# Side chains at a nanobody–cupredoxin interface

The surface this nanobody covers is made mostly of loops, where acidic glutamates lie among prolines and exposed aromatic rings. It belongs to a cupredoxin domain-containing protein from Pseudomonadota. All the structures and binding outcomes here come from computation, and none has been measured.

Target sequence: MRRLSIALLFALPFGTATAETVEVRIEKYKFVPEEIKIKAGDTVVWKSYEKRGYHTVWFKERGLPESEPMFPDESWQMKFETQGEHPYVCGPHPEMTGRVIVE

Starting nanobody: ELQLVESGGGLVQAGGSLTVSCAASGRIFDIVYMGWSRQAPGKERELVAGIVWNGRTMYADTVKGRFTISRDNAKNTLYLQMNSLKPEDTAMYYCAAKLRLPSGEDKKYWGQGTQVTVSG

Here is the predicted structure of the unmutated complex.
Amino acid sequence: MRRLSIALLFALPFGTATAETVEVRIEKYKFVPEEIKIKAGDTVVWKSYEKRGYHTVWFKERGLPESEPMFPDESWQMKFETQGEHPYVCGPHPEMTGRVIVE
Amino acid sequence: ELQLVESGGGLVQAGGSLTVSCAASGRIFDIVYMGWSRQAPGKERELVAGIVWNGRTMYADTVKGRFTISRDNAKNTLYLQMNSLKPEDTAMYYCAAKLRLPSGEDKKYWGQGTQVTVSG
């Protein structure tokens, strides 16, 4: 008599996305990439690759304070929980723009 | 090494004013940024105000118009003038400074903090 095998169905875990850390480079007075797409719960790290000067990240439309300055080789980070678009600028260089899209 | 010593904290009535100070000593000529951060019980430390070596200032929106950061280069002292104080301004206030170093060494220094308590 052959053994009756009951196939065990593995339920795939739901909603188990691992939080990610994504880097935005600051170089030559630009945020690179200018636009990034992330998921809620992810962290963005801005790192300066400039040789001199400083930059900040400022989410003016969110009413958040300007970040402290990033001098060469310095980083600043922020975790994003709210879905939507988060445009930002460099405070001393308002022509330097970026955007974080949280899906 | 750079050393930072805060003073001037205390108890003040709501609507009152207070000045906190941060005296810097040691490697003072390499300082490129100084700032004030605060931490209230159960909250994360937040930037309050900062000043860059070229004189540009920055402020948290919650204190803009009420607080003024300034630096006396002759005394190597950072100030935060706090006016129209609210109970929500109650926190430990920390001085910080950033140095420009050619190595990969730690570039940021903190003081020990000074307590500001706003009653009423």

Residues are numbered sequentially along each chain, not by an antibody scheme. In the starting model, all three of the binder's recognition loops reach the target. In CDR1, V32 and Y33 rest against target F71. In CDR2, V52 meets target Y54 and R56 pairs with target E66. In CDR3, K98 and K108 form salt bridges to target E74 and E68, respectively. Each variant makes one substitution in the binder and is compared with its parent, the best design up to that point.

1. R100→L, in CDR3, leaves predicted affinity about the same. The arginine has no lasting contact with the target, and the leucine only grazes target P72. Neither the charge nor its nonpolar replacement appears to contribute much here, and the parent is kept.

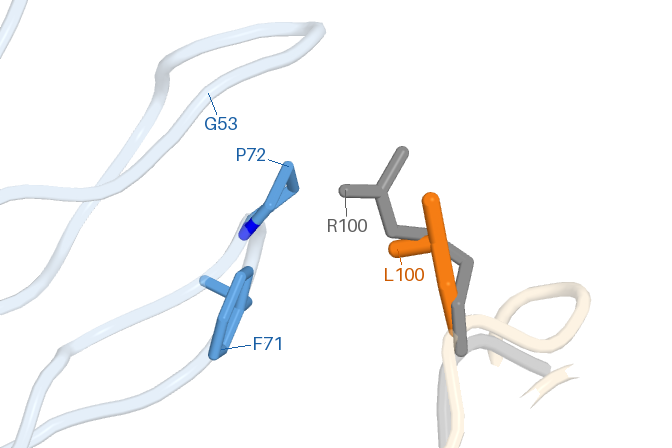
R100→L near target G53, F71 and P72, with the old side chain in gray, the new one in orange and target residues in blue. Here and below, any dashes link polar atoms that lie close in one sampled model; the text goes by what most predictions agree on, which may be fewer bonds.

2. R56→L, in CDR2, brings a large predicted loss. Arginine forms a salt bridge with target E66 and lies against target G91 and P92, whereas the leucine variant has no reliable placement on the target. Leucine's shorter reach and lack of a polar tip are plausible causes. R56 stays.

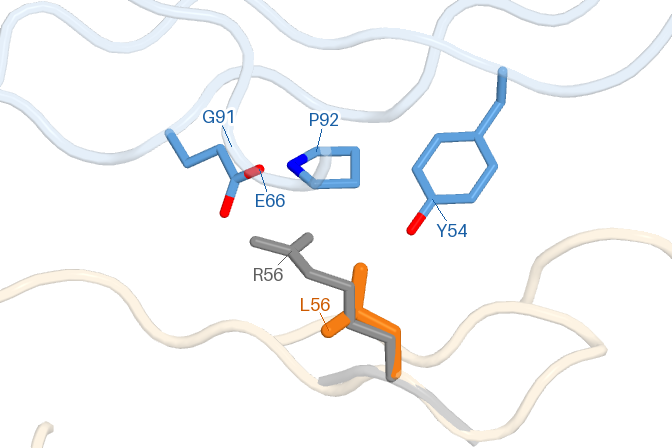
R56→L overlaid on the parent's pose, with target Y54, E66, G91 and P92.

3. Y33→P, in CDR1, is predicted to impair binding severely. The tyrosine sits against target P69 and F71, and with proline no convincing complex emerges. Proline removes the aromatic ring and restricts the backbone, and either could be responsible. The parent stands.

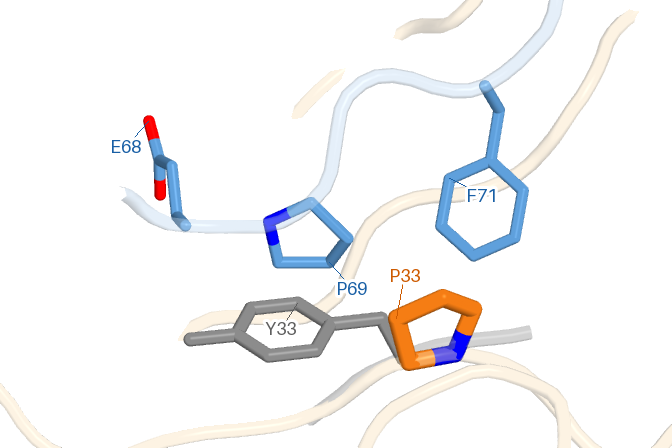
Y33→P placed on the parent's pose, beside target E68, P69 and F71.

4. V32→W, also in CDR1, underperforms by a wide margin in silico. Valine fits against target F71, but the tryptophan variant's binding geometry is uncertain. The much larger side chain may simply have too little room, and valine is retained.

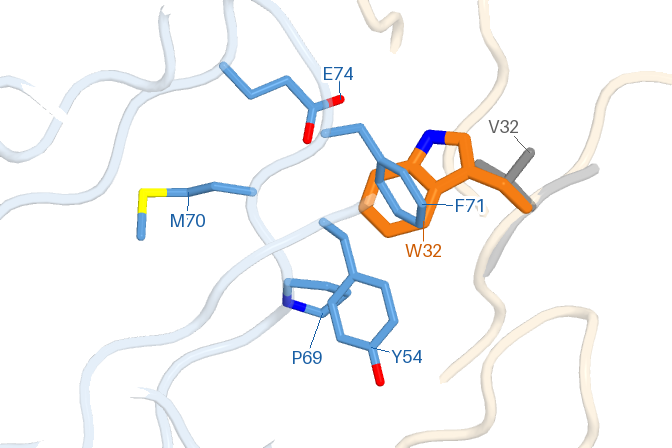
V32→W superimposed on the parent's pose, with target Y54, P69, M70, F71 and E74.

5. For Y59→F, in CDR2, the predicted effect is neutral. Both rings merely brush target P65, which suggests that the tyrosine hydroxyl does little at this interface. The substitution is not carried forward.

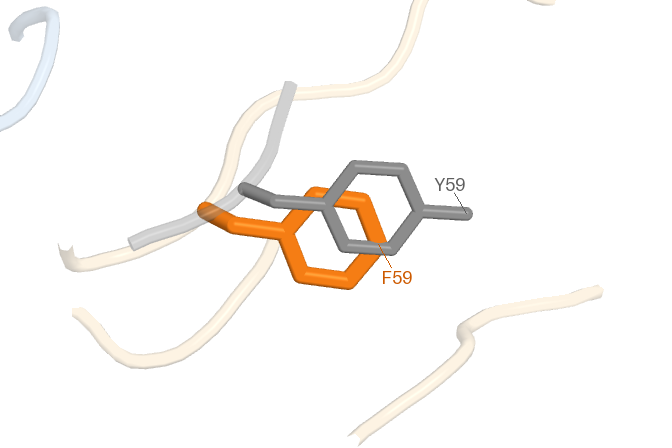
Y59→F, with no target residue near enough to be drawn.

6. With Y33→A, in CDR1, predicted affinity is far lower. Alanine strips away the ring that lies on target P69 and F71, and the variant cannot be positioned with confidence. Since alanine lacks proline's backbone constraint, the missing side chain looks sufficient to explain a large loss. Y33 remains.

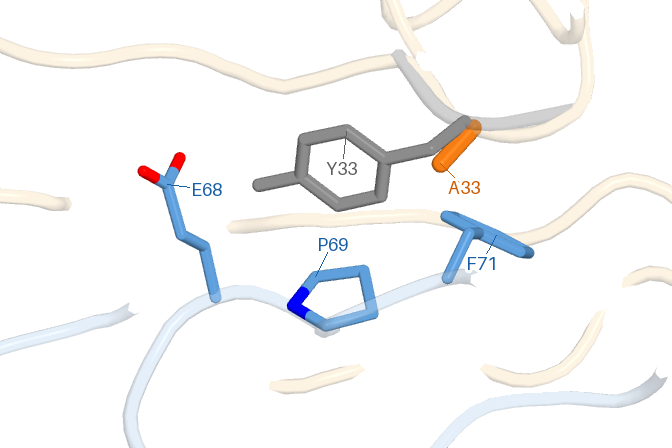
Y33→A overlaid on the parent's pose, with target E68, P69 and F71.

7. R56→Y, in CDR2, outperforms the parent in silico. The salt bridge to target E66 gives way to a hydrogen bond, and the tyrosine nestles against target E66 and P92. Its neighbors gain contacts too: binder V52 with target P69, binder M58 with target E66, and binder N54 through a hydrogen bond to target Y54. A rigid ring with a polar tip may seat the whole loop better. This variant becomes the parent.

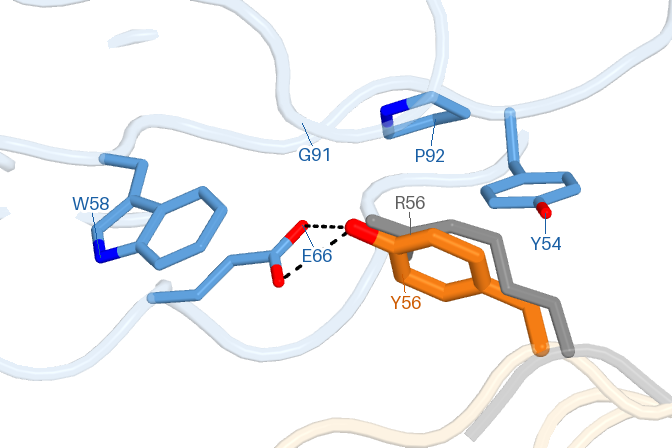
R56→Y among target Y54, W58, E66, G91 and P92.

8. V32→I, in CDR1, has a negative predicted effect. Isoleucine touches target F71 just as valine does. Elsewhere, binder Y56 gains contact with target Y54, while binder K98 loses a salt bridge that it makes to target E68 in the parent. That loss may matter, but the contacts at position 32 do not explain the result. The parent is unchanged.

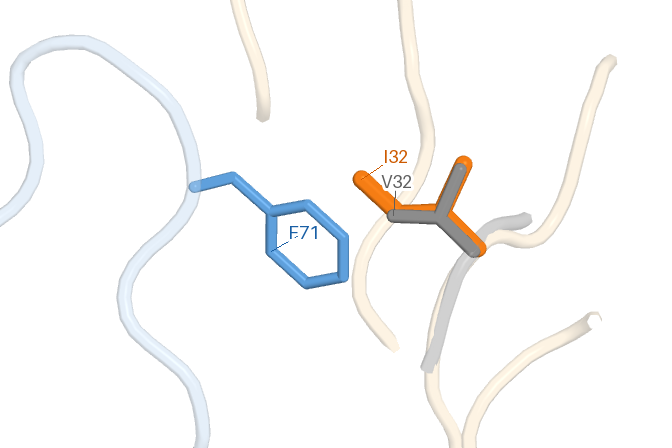
V32→I next to target F71.

9. N54→D, in CDR2, is predicted to improve binding. Aspartate keeps asparagine's hydrogen bond to target Y54 and also presses against that residue, as binder Y56 now does. A carboxylate is a good acceptor for a tyrosine hydroxyl, which may explain why a negative charge suits this spot on an otherwise acidic surface. D54 is carried forward alongside Y56.

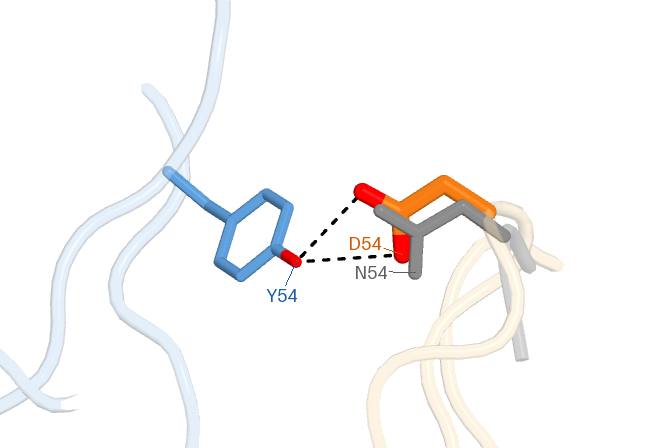
Binder N54→D beside target Y54.

10. Y56→I, in CDR2, lowers predicted affinity sharply. The parent's tyrosine hydrogen-bonds to target E66 and also lies against target Y54, G91 and P92, while isoleucine yields no dependable bound arrangement. As with leucine, a nonpolar side chain alone seems insufficient. Y56 is kept.

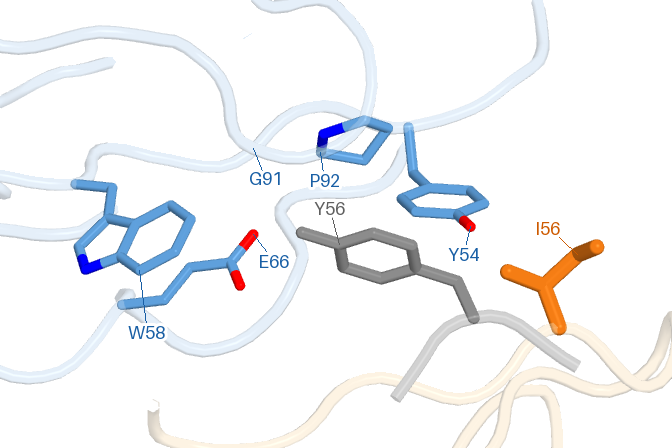
Y56→I with target Y54, W58, E66, G91 and P92.

11. D106→I, in CDR3, gives a predicted gain. Aspartate sits against target E74, bringing like charges together. Isoleucine keeps that contact without the charge and also reaches target F71. Relief of repulsion and added nonpolar packing probably both help, although this variant cannot separate them. I106 joins the parent.

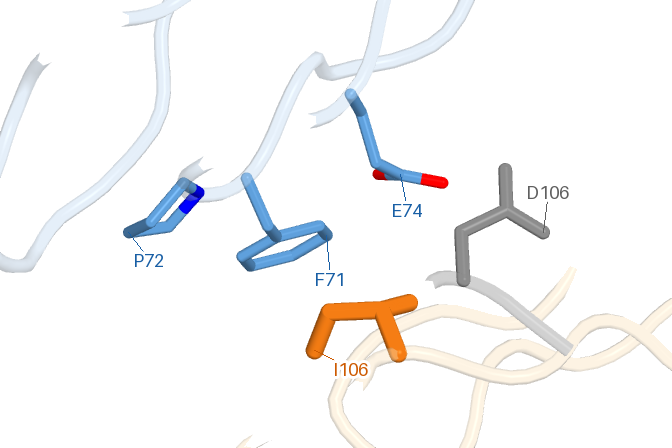
D106→I near target F71, P72 and E74.

12. Y33→M, in CDR1, underperforms in silico. Methionine preserves tyrosine's contacts with target P69 and F71 but not with target E68. Binder V52 also loses its packing against target P69, and binder K98 against target E74. A flexible nonpolar chain seems only a partial stand-in for the ring, and tyrosine stays.

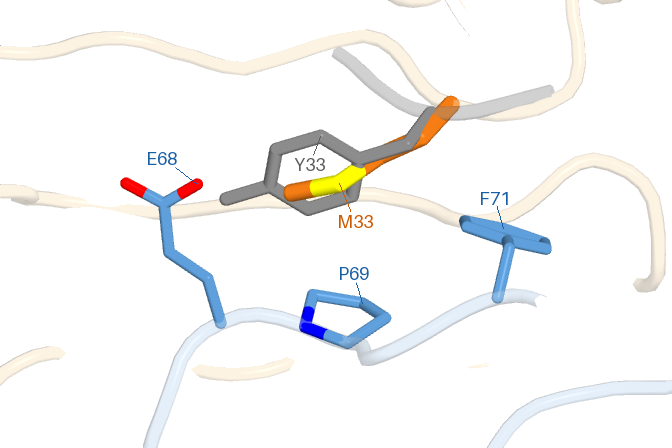
Y33→M alongside target E68, P69 and F71.

13. The predicted effect of Y33→R, at the same CDR1 site, is strongly negative. Tyrosine spans target E68, P69 and F71, whereas the arginine variant finds no well-defined fit. A positive charge might seem a match for target E68, but it apparently cannot replace a ring against the proline and phenylalanine. The variant is set aside.

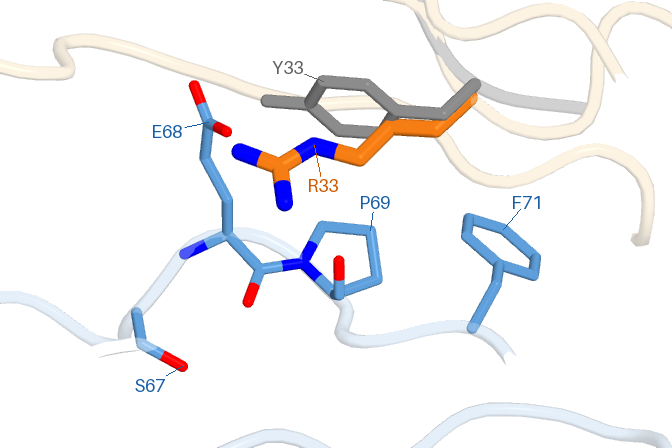
Y33→R superimposed on the parent's pose, with target S67, E68, P69 and F71.

14. Y33→N, again in CDR1, produces a large predicted loss. The modelled complex is too uncertain to show what replaces tyrosine's contacts. Asparagine is short and polar, so it is probably a poor cover for target P69 and F71. The parent carries on.

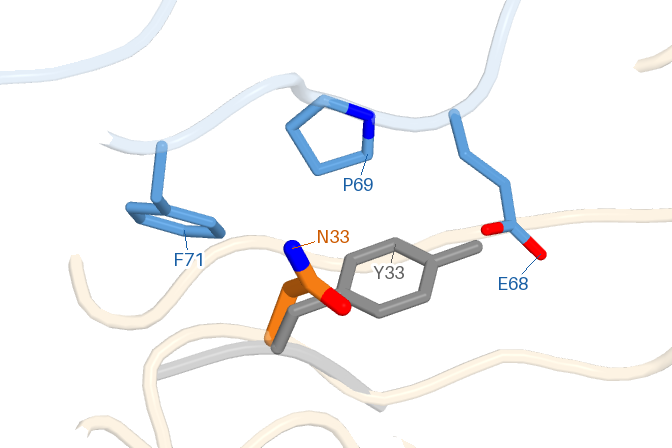
Y33→N placed on the parent's pose, near target E68, P69 and F71.

15. Y56→D, in CDR2, is predicted to impair binding greatly. Aspartate hydrogen-bonds to target Y54 but gives up tyrosine's packing and its hydrogen bond to target E66. Binder D54 loses its own hydrogen bond to target Y54, and binder Y33 and V52 lose touch with target E68 and P69, respectively. The short acid may compete with D54 while being repelled by target E66. Tyrosine is retained.

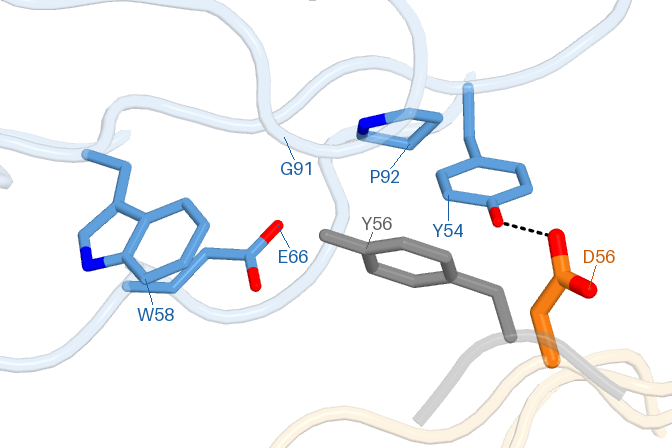
Y56→D among target Y54, W58, E66, G91 and P92.

16. V32→I, now in CDR1 of a parent carrying D54 and I106, leaves predicted affinity essentially unchanged. Either side chain contacts target F71, though binder Y33 loses its contact with target E68. The same substitution is a loss in variant 8, so its effect may depend on the surrounding sequence. Valine stays.

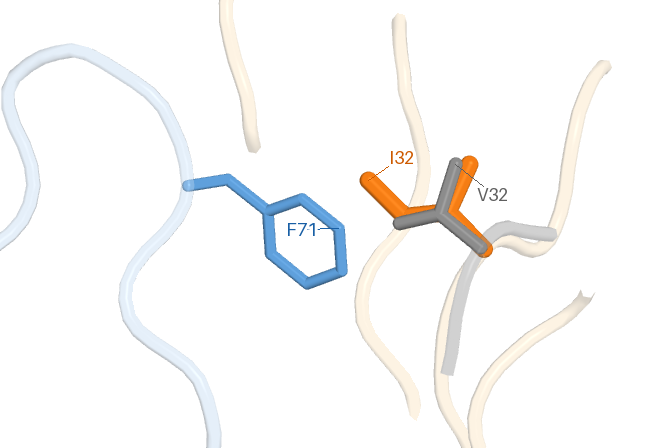
V32→I beside target F71.

The best design overall is variant 11, which combines R56→Y, N54→D and D106→I. It far outperforms the starting nanobody in silico, and its interface is predicted with confidence.

Final nanobody: ELQLVESGGGLVQAGGSLTVSCAASGRIFDIVYMGWSRQAPGKERELVAGIVWDGYTMYADTVKGRFTISRDNAKNTLYLQMNSLKPEDTAMYYCAAKLRLPSGEIKKYWGQGTQVTVSG

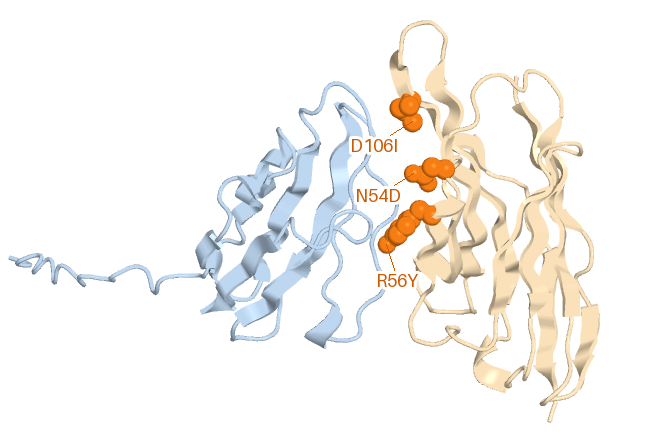
The whole final complex, with the target in pale blue, the binder in pale orange and the side chains that differ from the start as orange spheres.

The predictions favor a binder that meets this target with tyrosines at positions 33 and 56. Y33 covers target E68, P69 and F71, and every replacement tried is a predicted loss, with methionine the least damaging. Position 56 appears to need both packing against target P92 and a polar tip that reaches target E66. Tyrosine does this best and arginine is workable, while leucine, isoleucine and aspartate fare very poorly.

Around these positions, the models favor a compact valine at 32 against target F71, an aspartate at 54 to hydrogen-bond with target Y54, and a nonpolar isoleucine at 106 against target F71 and E74. Binder K98 and K108 supply salt bridges to the target's glutamates, though no variant tests them, and the substitutions at 59 and 100 make little difference. The choices to avoid are great bulk at 32, loss of either tyrosine ring, and an acidic side chain at 56 or 106, where it faces a target glutamate.